Mutating a minibinder against a Chryseobacterium DUF6705 protein

The target is a DUF6705 domain-containing protein from an unclassified Chryseobacterium.

Target sequence: MPKIDTPNKAYYKDMDGELDQYVGTWKGNWEGKTLFLQLRKVKKRHTAGDGTYFDVDAILGERKIVSPNGIIEVDRVSNFDENLPEFYGILGQKKNFAQKYLLFQPDNMCNKTANIDINFTNAQKTEMKLSLKLNPNGVLTSCQYYNLIIVEGKSWPINFPKDIVLTKQ

Starting binder sequence: GYKVKLLSSFVKTDDGQKVEKIEYLVQDEKDPDDLALLWVTRDPESGQIIMQPRFPINGYKAQ

Predicted complex (target, then binder):
């Protein structure tokens, strides 16, 4: 493969501050559960083996899910992992006002991913609607869900709503 | 065509399963401003690809 001319020391900055509107803790309810989604804006450095680097402004995210009886089912918010977050964004084509989305890679789900479409639902941008769309992927025979998904043809047991409205806290 | 550059690679155990996670920078040869990140997750022994999402960088261009 031909080698890329690395954009050494470049900064792909959020010049208009568009990412700032996503930053914060977002809360919503589905099926009696409570979802907390924490989004952070970071300047993420990408360094190649030859020492060249570039920076990109990005949104990273983590979730906390509380059952109806108060049991914490997932809590990645208390120890936010900026290296391997479950959520990365904001994605979508710049030129066409395309659908904006997060990449969702839930922990302990054999690297199954989904795209989560984001749409603000009010002018103040204090509410957002999330819509989850599973991505196709390969499933290794060592995956704990191989039999469930491949042999039995059942759905991925992803603990996340198909559709939810979140309110900025 | 396009150009590809390795940025990082590491092995992680996820659900008792070893996976290799690889990040590439991808550039269209005919448009140097068309940059994307490619994230590959694969079985390190067999090379079987689990996923390989691609995200354009130029959706959030800085000066």
């Amino acid at each position: 493969m031909p080698k890329i001319d690395t954009p050494n020391k470049a900064y792909y900055k959020d010049m208009d501050g568009e990412l700032d509107q996503y930053v914060g803790t977002w809360k919503g309810n589905w099926e009696g559960k409570t979802l907390f989604l924490q989004l952070r804006k970071v300047k993420k450095r990408h360094t190649a083996g030859d020492g060249t680097y570039f920076d990109v402004d990005a949104i990273l995210g983590e979730r906390k899910i509380v059952s109806p009886n108060g049991i914490i089912e997932v809590d990645r918010v208390s120890n936010f992992d900026e290296n391997l977050p479950e959520f990365y964004g904001i994605l979508g084509q710049k030129k066409n006002f395309a659908q904006k989305y997060l990449l969702f890679q839930p922990d302990n789900m054999c690297n199954k991913t989904a795209n989560i479409d984001i749409n603000f639902t009010n002018a103040q941008k204090t509410e957002m609607k999330l819509s989850l769309k599973l991505n196709p992927n390969g499933v290794l025979t060592s995956c704990q869900y191989y039999n469930l998904i491949i042999v039995e043809g059942k759905s991925w047991p992803i603990n996340f709503p198909k559709d939810i409205v979140l309110t900025k806290q | 065509g396009y150009k590809v550059k390795l940025l990082s690679s590491f092995v992680k155990t996820d659900d008792g399963q070893k996976v290799e996670k690889i990040e590439y920078l991808v550039q269209d040869e005919k448009d140097p401003d068309d940059l994307a990140l490619l994230w590959v997750t694969r079985d390190p022994e067999s090379g079987q690809i689990i996923m390989q999402p691609r995200f354009p960088i130029n959706g959030y261009k800085a000066q």

Every structure and outcome here is a computer prediction, not a laboratory measurement.

What happens when the binder takes D to Q at position 14, L to Q at 25, L to I at 35 and I to M at 50? Predicted binding is far weaker, with no reliable placement on the target. Binder L25, in strand 2, originally rests against target I4, P7 and F54. Polar glutamine may suit that greasy patch poorly, though any of the four mutations could be responsible.

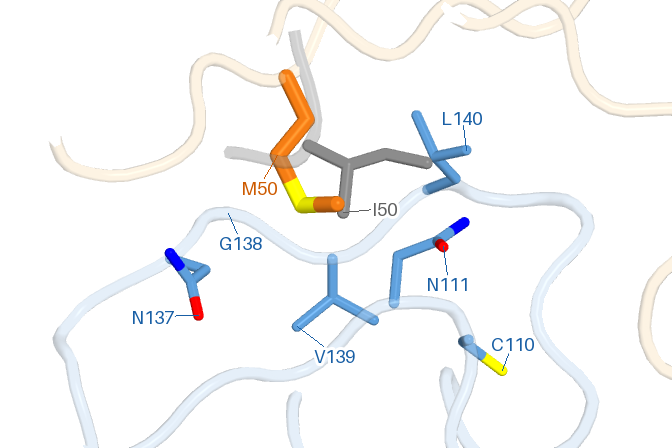
I to M at position 50 near target G138 and L140, with the old side chain gray, the new one orange and target residues blue. Each close-up shows one of several predicted models, with close polar atoms joined by dashes; the text follows the consensus of the predictions, so the two can differ.

How about L to S at position 7, Q to V at 17, L to Y at 37 and Q to V at 63? The model finds this variant much less likely to bind and cannot settle on its position. Serine is probably too small to replace strand 1's leucine against target A48 and F54, and valine cannot make binder Q17's side-chain hydrogen bonds.

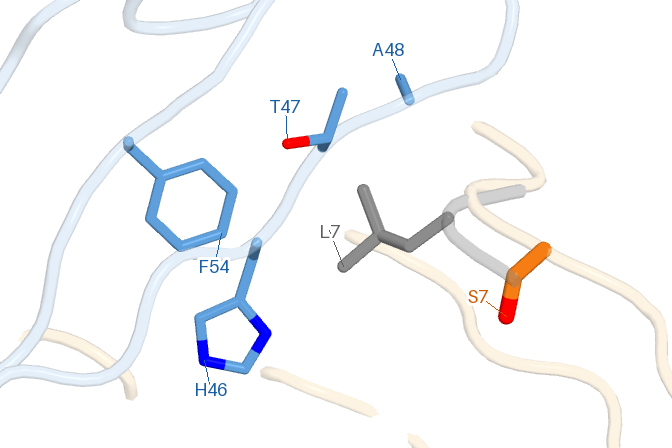
L to S at position 7, overlaid on the earlier pose beside target A48 and F54.

What does R to E at position 54 do alone? It is predicted to stabilize the complex and becomes the running best. The arginine, in strand 4, has no steady contact, whereas the glutamate's backbone hydrogen-bonds to target Y101. Binder D14 also gains bonds to target N108 and M109. The benefit may come from a shift in seating, since no charge pairing appears.

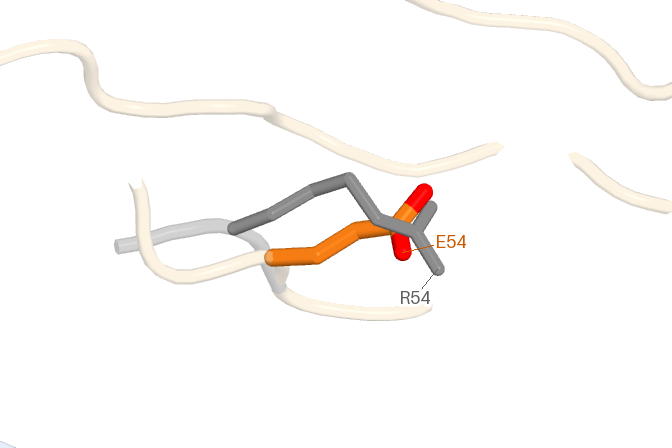
R to E at position 54, with no target residue close enough to draw.

And A to L at position 62, in strand 5? Predicted binding is weaker. Leucine reaches target A10 and Y12 but gives up alanine's contact with target K13 and its backbone hydrogen bond with target Y11. The lost strand pairing may outweigh the added nonpolar contact.

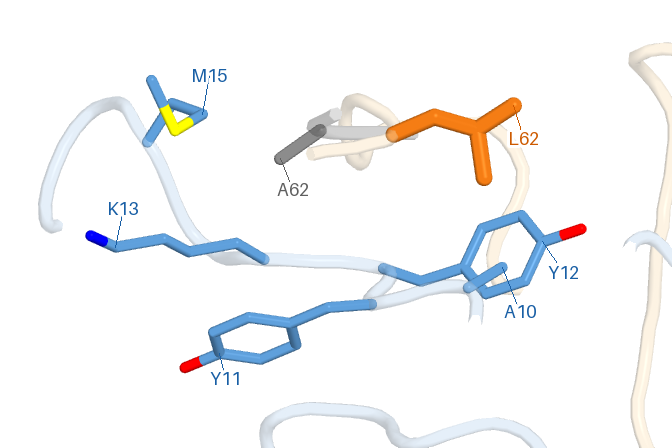
A to L at position 62 beside target A10, Y11, Y12 and K13.

What comes of L to W at position 35, L to K at 37, M to F at 51 and A to D at 62? The variant is far less likely to bind, by the model, which offers no trustworthy arrangement. In strand 3, binder L35 lies against target Y12, and binder L37 against target H46 and F54. Extra bulk or a buried charge among these rings could be costly.

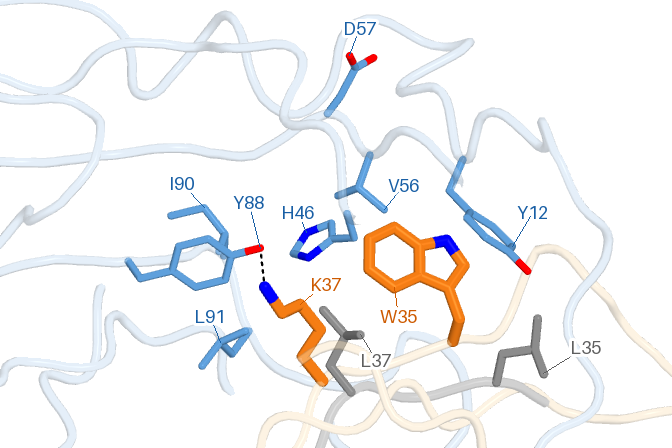
L to K at position 37 and L to W at 35 near target Y12, H46 and Y88.

What about E to K at position 45, P to Q at 53, K to V at 61 and A to L at 62? Predicted binding is stronger, making this the running best. Proline only grazes target L103, while glutamine lies against it and hydrogen-bonds to target Y101. Binder V61 keeps lysine's contacts, and loop position 45 stays clear of the target. This time binder L62 retains the backbone bond with target Y11, so leucine's effect seems to depend on context.

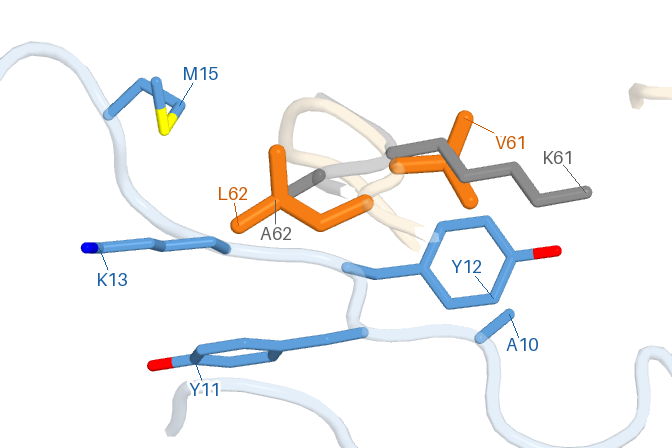
A to L at position 62 and K to V at 61 alongside target A10 through K13.

How does the binder fare with K to Y at position 5, L to R at 7, L to I at 35 and I to K at 50? Predicted binding is much weaker, and its placement becomes uncertain. Tyrosine cannot reproduce binder K5's salt bridge with target D50. Positive charges also replace the nonpolar side chains facing target F54 and L140, a plausible further cost.

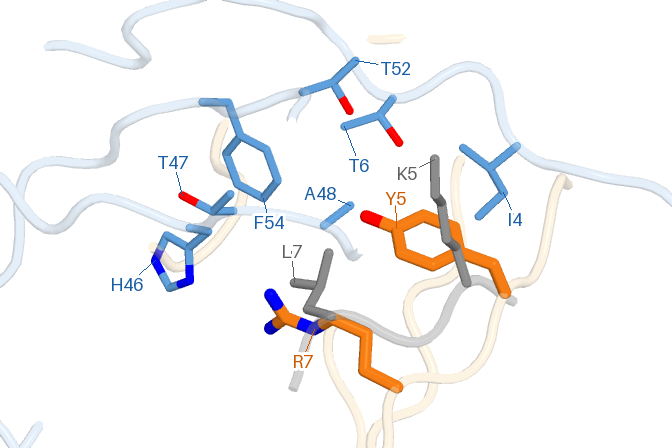
K to Y at position 5 and L to R at 7, overlaid on the earlier pose near target I4, T6 and F54.

What follows from L to F at position 37, W to F at 39, I to T at 50 and Q to R at 53? They are predicted to destabilize the complex greatly. Binder F37 reaches more residues and F39 keeps tryptophan's partners, but T50 loses the backbone bonds to target N137 and G138. Binder R53 trades target Y101 and L103 for N115 and N135. The new contacts apparently cannot offset a loosened strand 4.

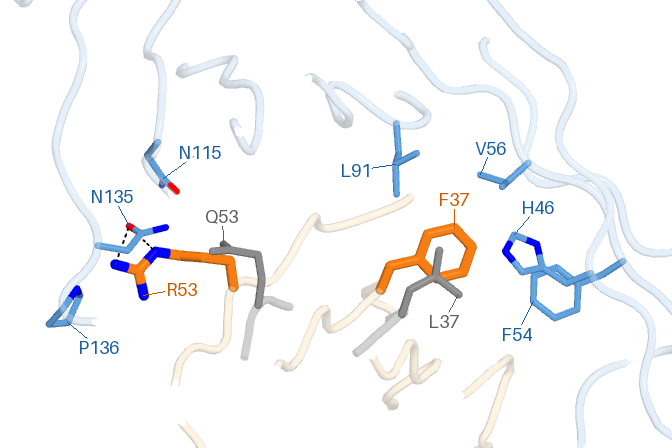
L to F at position 37 and Q to R at 53, with target H46, F54, N115 and N135.

What if the mutations are E to M at position 23, D to K at 34, L to I at 37 and Y to D at 60? Binding becomes far less likely, by the model. Methionine drops strand 2's hydrogen bond to target H46. Binder I37 and D60 keep their predecessors' partners, and position 34 has little contact to lose, so the contacts explain only part of the fall.

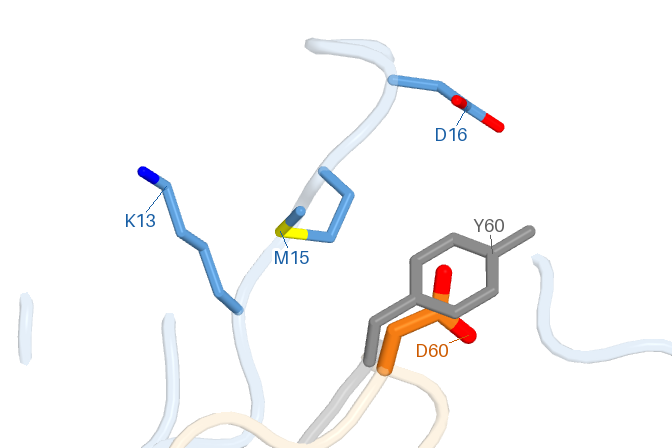
Y to D at position 60 near target K13, M15 and D16.

How about V to F at position 4, Q to L at 17, I to T at 50 and P to L at 56? Predicted binding is weaker. Binder F4 gains contact with target M1 and P2, L17 moves to target C110 and S142, and T50 keeps its backbone bonds. Losses elsewhere may matter more, including binder L62's pairing with target Y11.

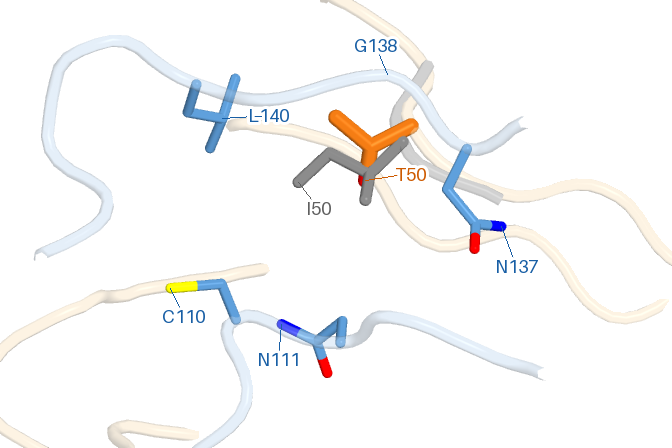
I to T at position 50 near target N137, G138 and L140.

What is the effect of F to I at position 10, D to Q at 14, Q to E at 53 and V to R at 61? The variant is less likely to bind, by the model. Binder E53 keeps glutamine's partners, but strand 1 loses contact with target L84 and a bond to target N108. Binder R61 exchanges target A10 and Y12 for a backbone bond with target K13. Reduced nonpolar contact may contribute.

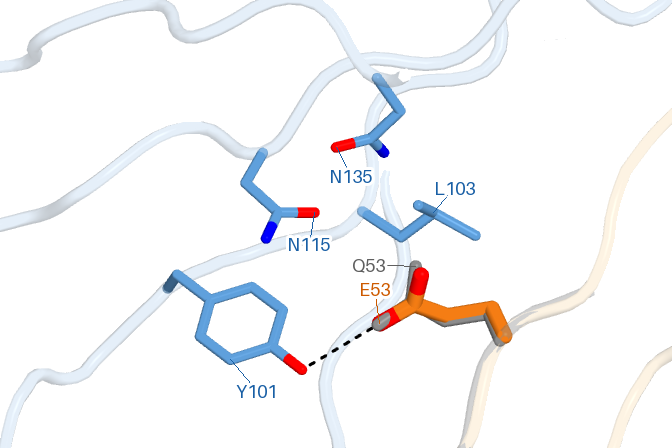
Q to E at position 53 beside target Y101 and L103.

What does T to E at position 13 do? Predicted binding is about the same, and the running best stands. Neither side chain has a steady target contact at this strand 1 position, which probably explains the tolerance.

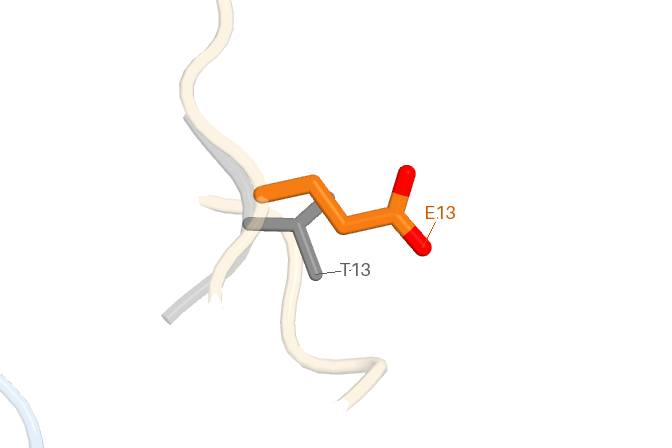
T to E at position 13, with no target residue near enough to show.

And D to N at position 43, in a loop? It is predicted to destabilize the complex. Both side chains touch target L140, so the local contact does not explain it. Removing the charge may act indirectly, as binder K12 leaves target L84 and binder D14 loses its bond to target N108.

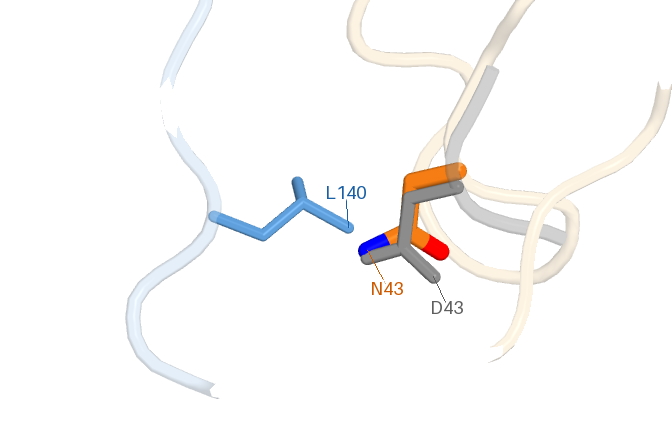
D to N at position 43 next to target L140.

What happens with K to H at position 5, L to I at 37, T to S at 41 and F to Y at 55? Predicted binding is far weaker. Histidine loses the salt bridge with target D50 and the hydrogen bond to target T6, binder I37 leaves target F54, and serine no longer reaches target N111. Binder Y55's new hydrogen bonds seem insufficient compensation.

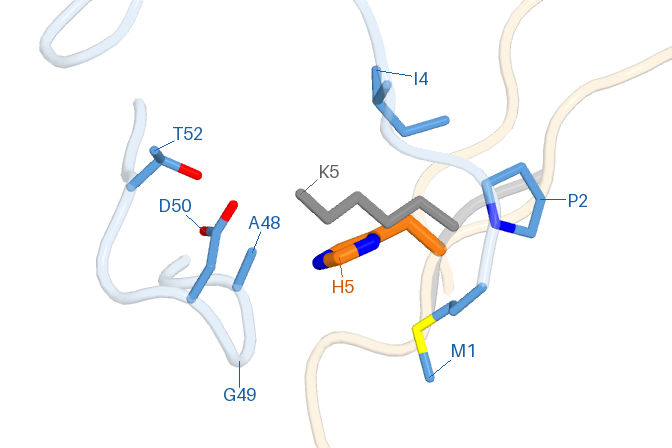
K to H at position 5 near target I4, A48 and D50.

What about F to I at position 10, L to I at 37, N to Q at 58 and L to N at 62? By the model, this variant is less likely to bind. The loop asparagine at 58 hydrogen-bonds to the backbone of target G92 and K94, while the longer glutamine only skims the area, suggesting that length matters. Binder I10 again misses target L84, and the salt bridge to target D50 disappears.

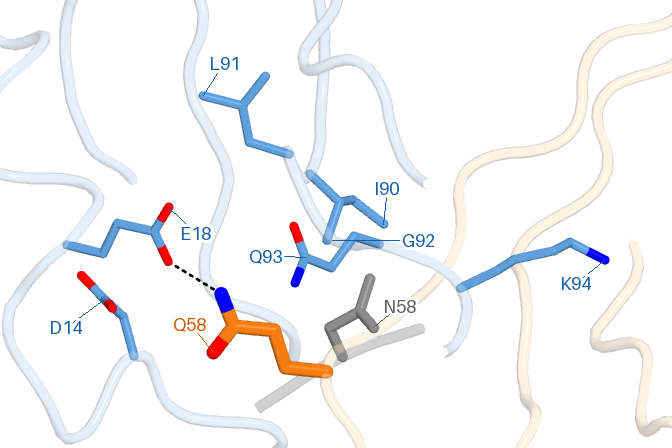
N to Q at position 58 beside target G92, Q93 and K94.

What comes of K to R at position 12, T to E at 13, K to N at 30 and I to L at 57? They are predicted to stabilize the complex, and all pass into the running best. Binder R12 still meets target L84, L57 still meets target Y12 and V56, and positions 13 and 30 have no steady contacts. Binder D14 moves away from the like charge of target D107 and bonds to target N111, which may help, but no single mutation can be credited.

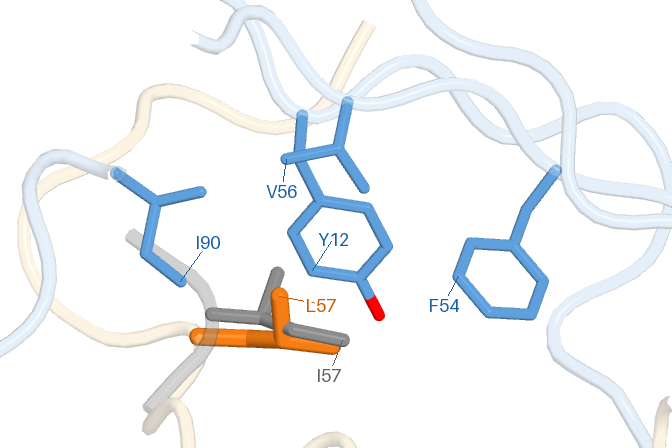
I to L at position 57 among target Y12, F54 and V56.

What does D to E at position 14 change? Predicted binding is essentially level, so aspartate stays. The longer acid makes the same hydrogen bond to target N111.

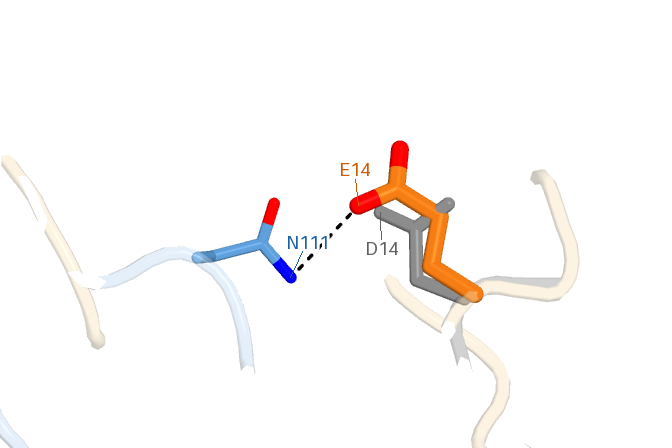
D to E at position 14 beside target N111.

And D to A at position 14? The variant is about as likely to bind, by the model, and is not carried forward. Alanine loses the bond to target N111, while binder R12 gains a salt bridge with target D107. The bond appears dispensable, or else the bridge makes up for it.

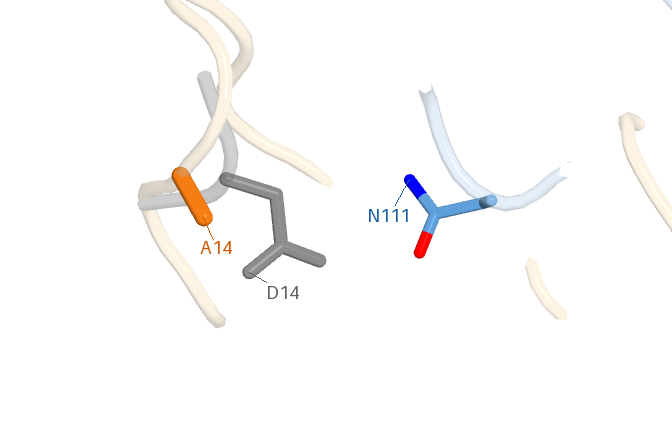
D to A at position 14 near target N111.

What happens with K to R at position 3, L to E at 7, Q to N at 17 and L to I at 37? Predicted binding is much weaker. Binder R3 leaves target P2 and I4, E7 loses target F54, and binder K5's salt bridge breaks. Binder N17 finds new hydrogen bonds to target N111, but they apparently cannot offset the losses along strand 1.

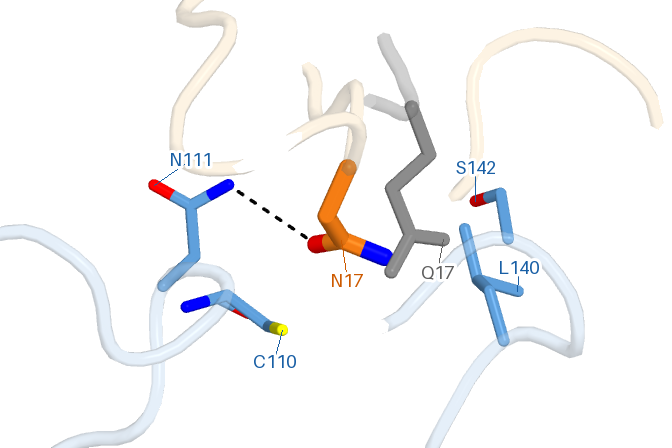
Q to N at position 17 near target C110, N111 and S142, with the old binder overlaid on the new pose.

The best design overall combines R to E at position 54 with the two sets of four mutations that were carried forward. Its predicted binding is far stronger than the starting binder's, and the model is confident of its interface.

Final binder sequence: GYKVKLLSSFVREDDGQKVEKIEYLVQDENDPDDLALLWVTRDPKSGQIIMQQEFPLNGYVLQ

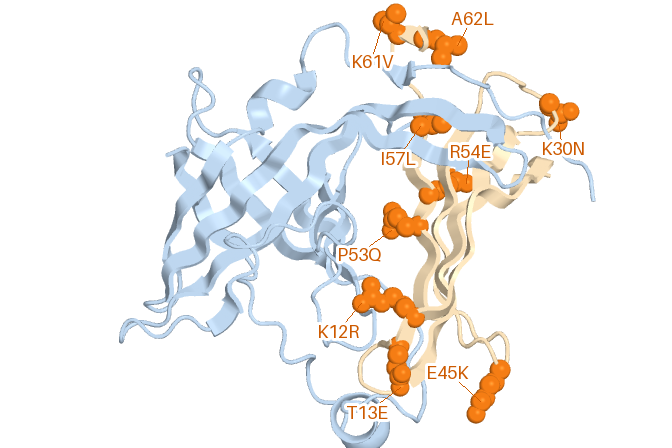
The whole final complex, with the target pale blue, the binder pale orange and side chains that differ from the start as orange spheres.

What does this target want from a binder? The predictions favor nonpolar side chains over its hydrophobic patches: binder L7, L25 and L37 around target F54, W39 and F55 against target Y88 and L103, I50 against target L140, and L57 against target Y12 and V56. They also favor backbone pairing from binder positions 50, 58 and 61 to 63.

Among polar contacts, the favored design has binder K5 with target D50, E23 with target H46, Q53 with target Y101, and a short N58 beside target G92. Aspartate is preferred to asparagine at binder position 43, while positions 13 and 14 tolerate the changes tried singly.

The predictions argue against putting charged or small polar residues on the hydrophobic patches, or gaining side-chain contact at the cost of backbone pairing. Every variant altering binder position 5, 7, 37 or 50 fares worse in the model, though always alongside other mutations, so their individual importance remains an inference.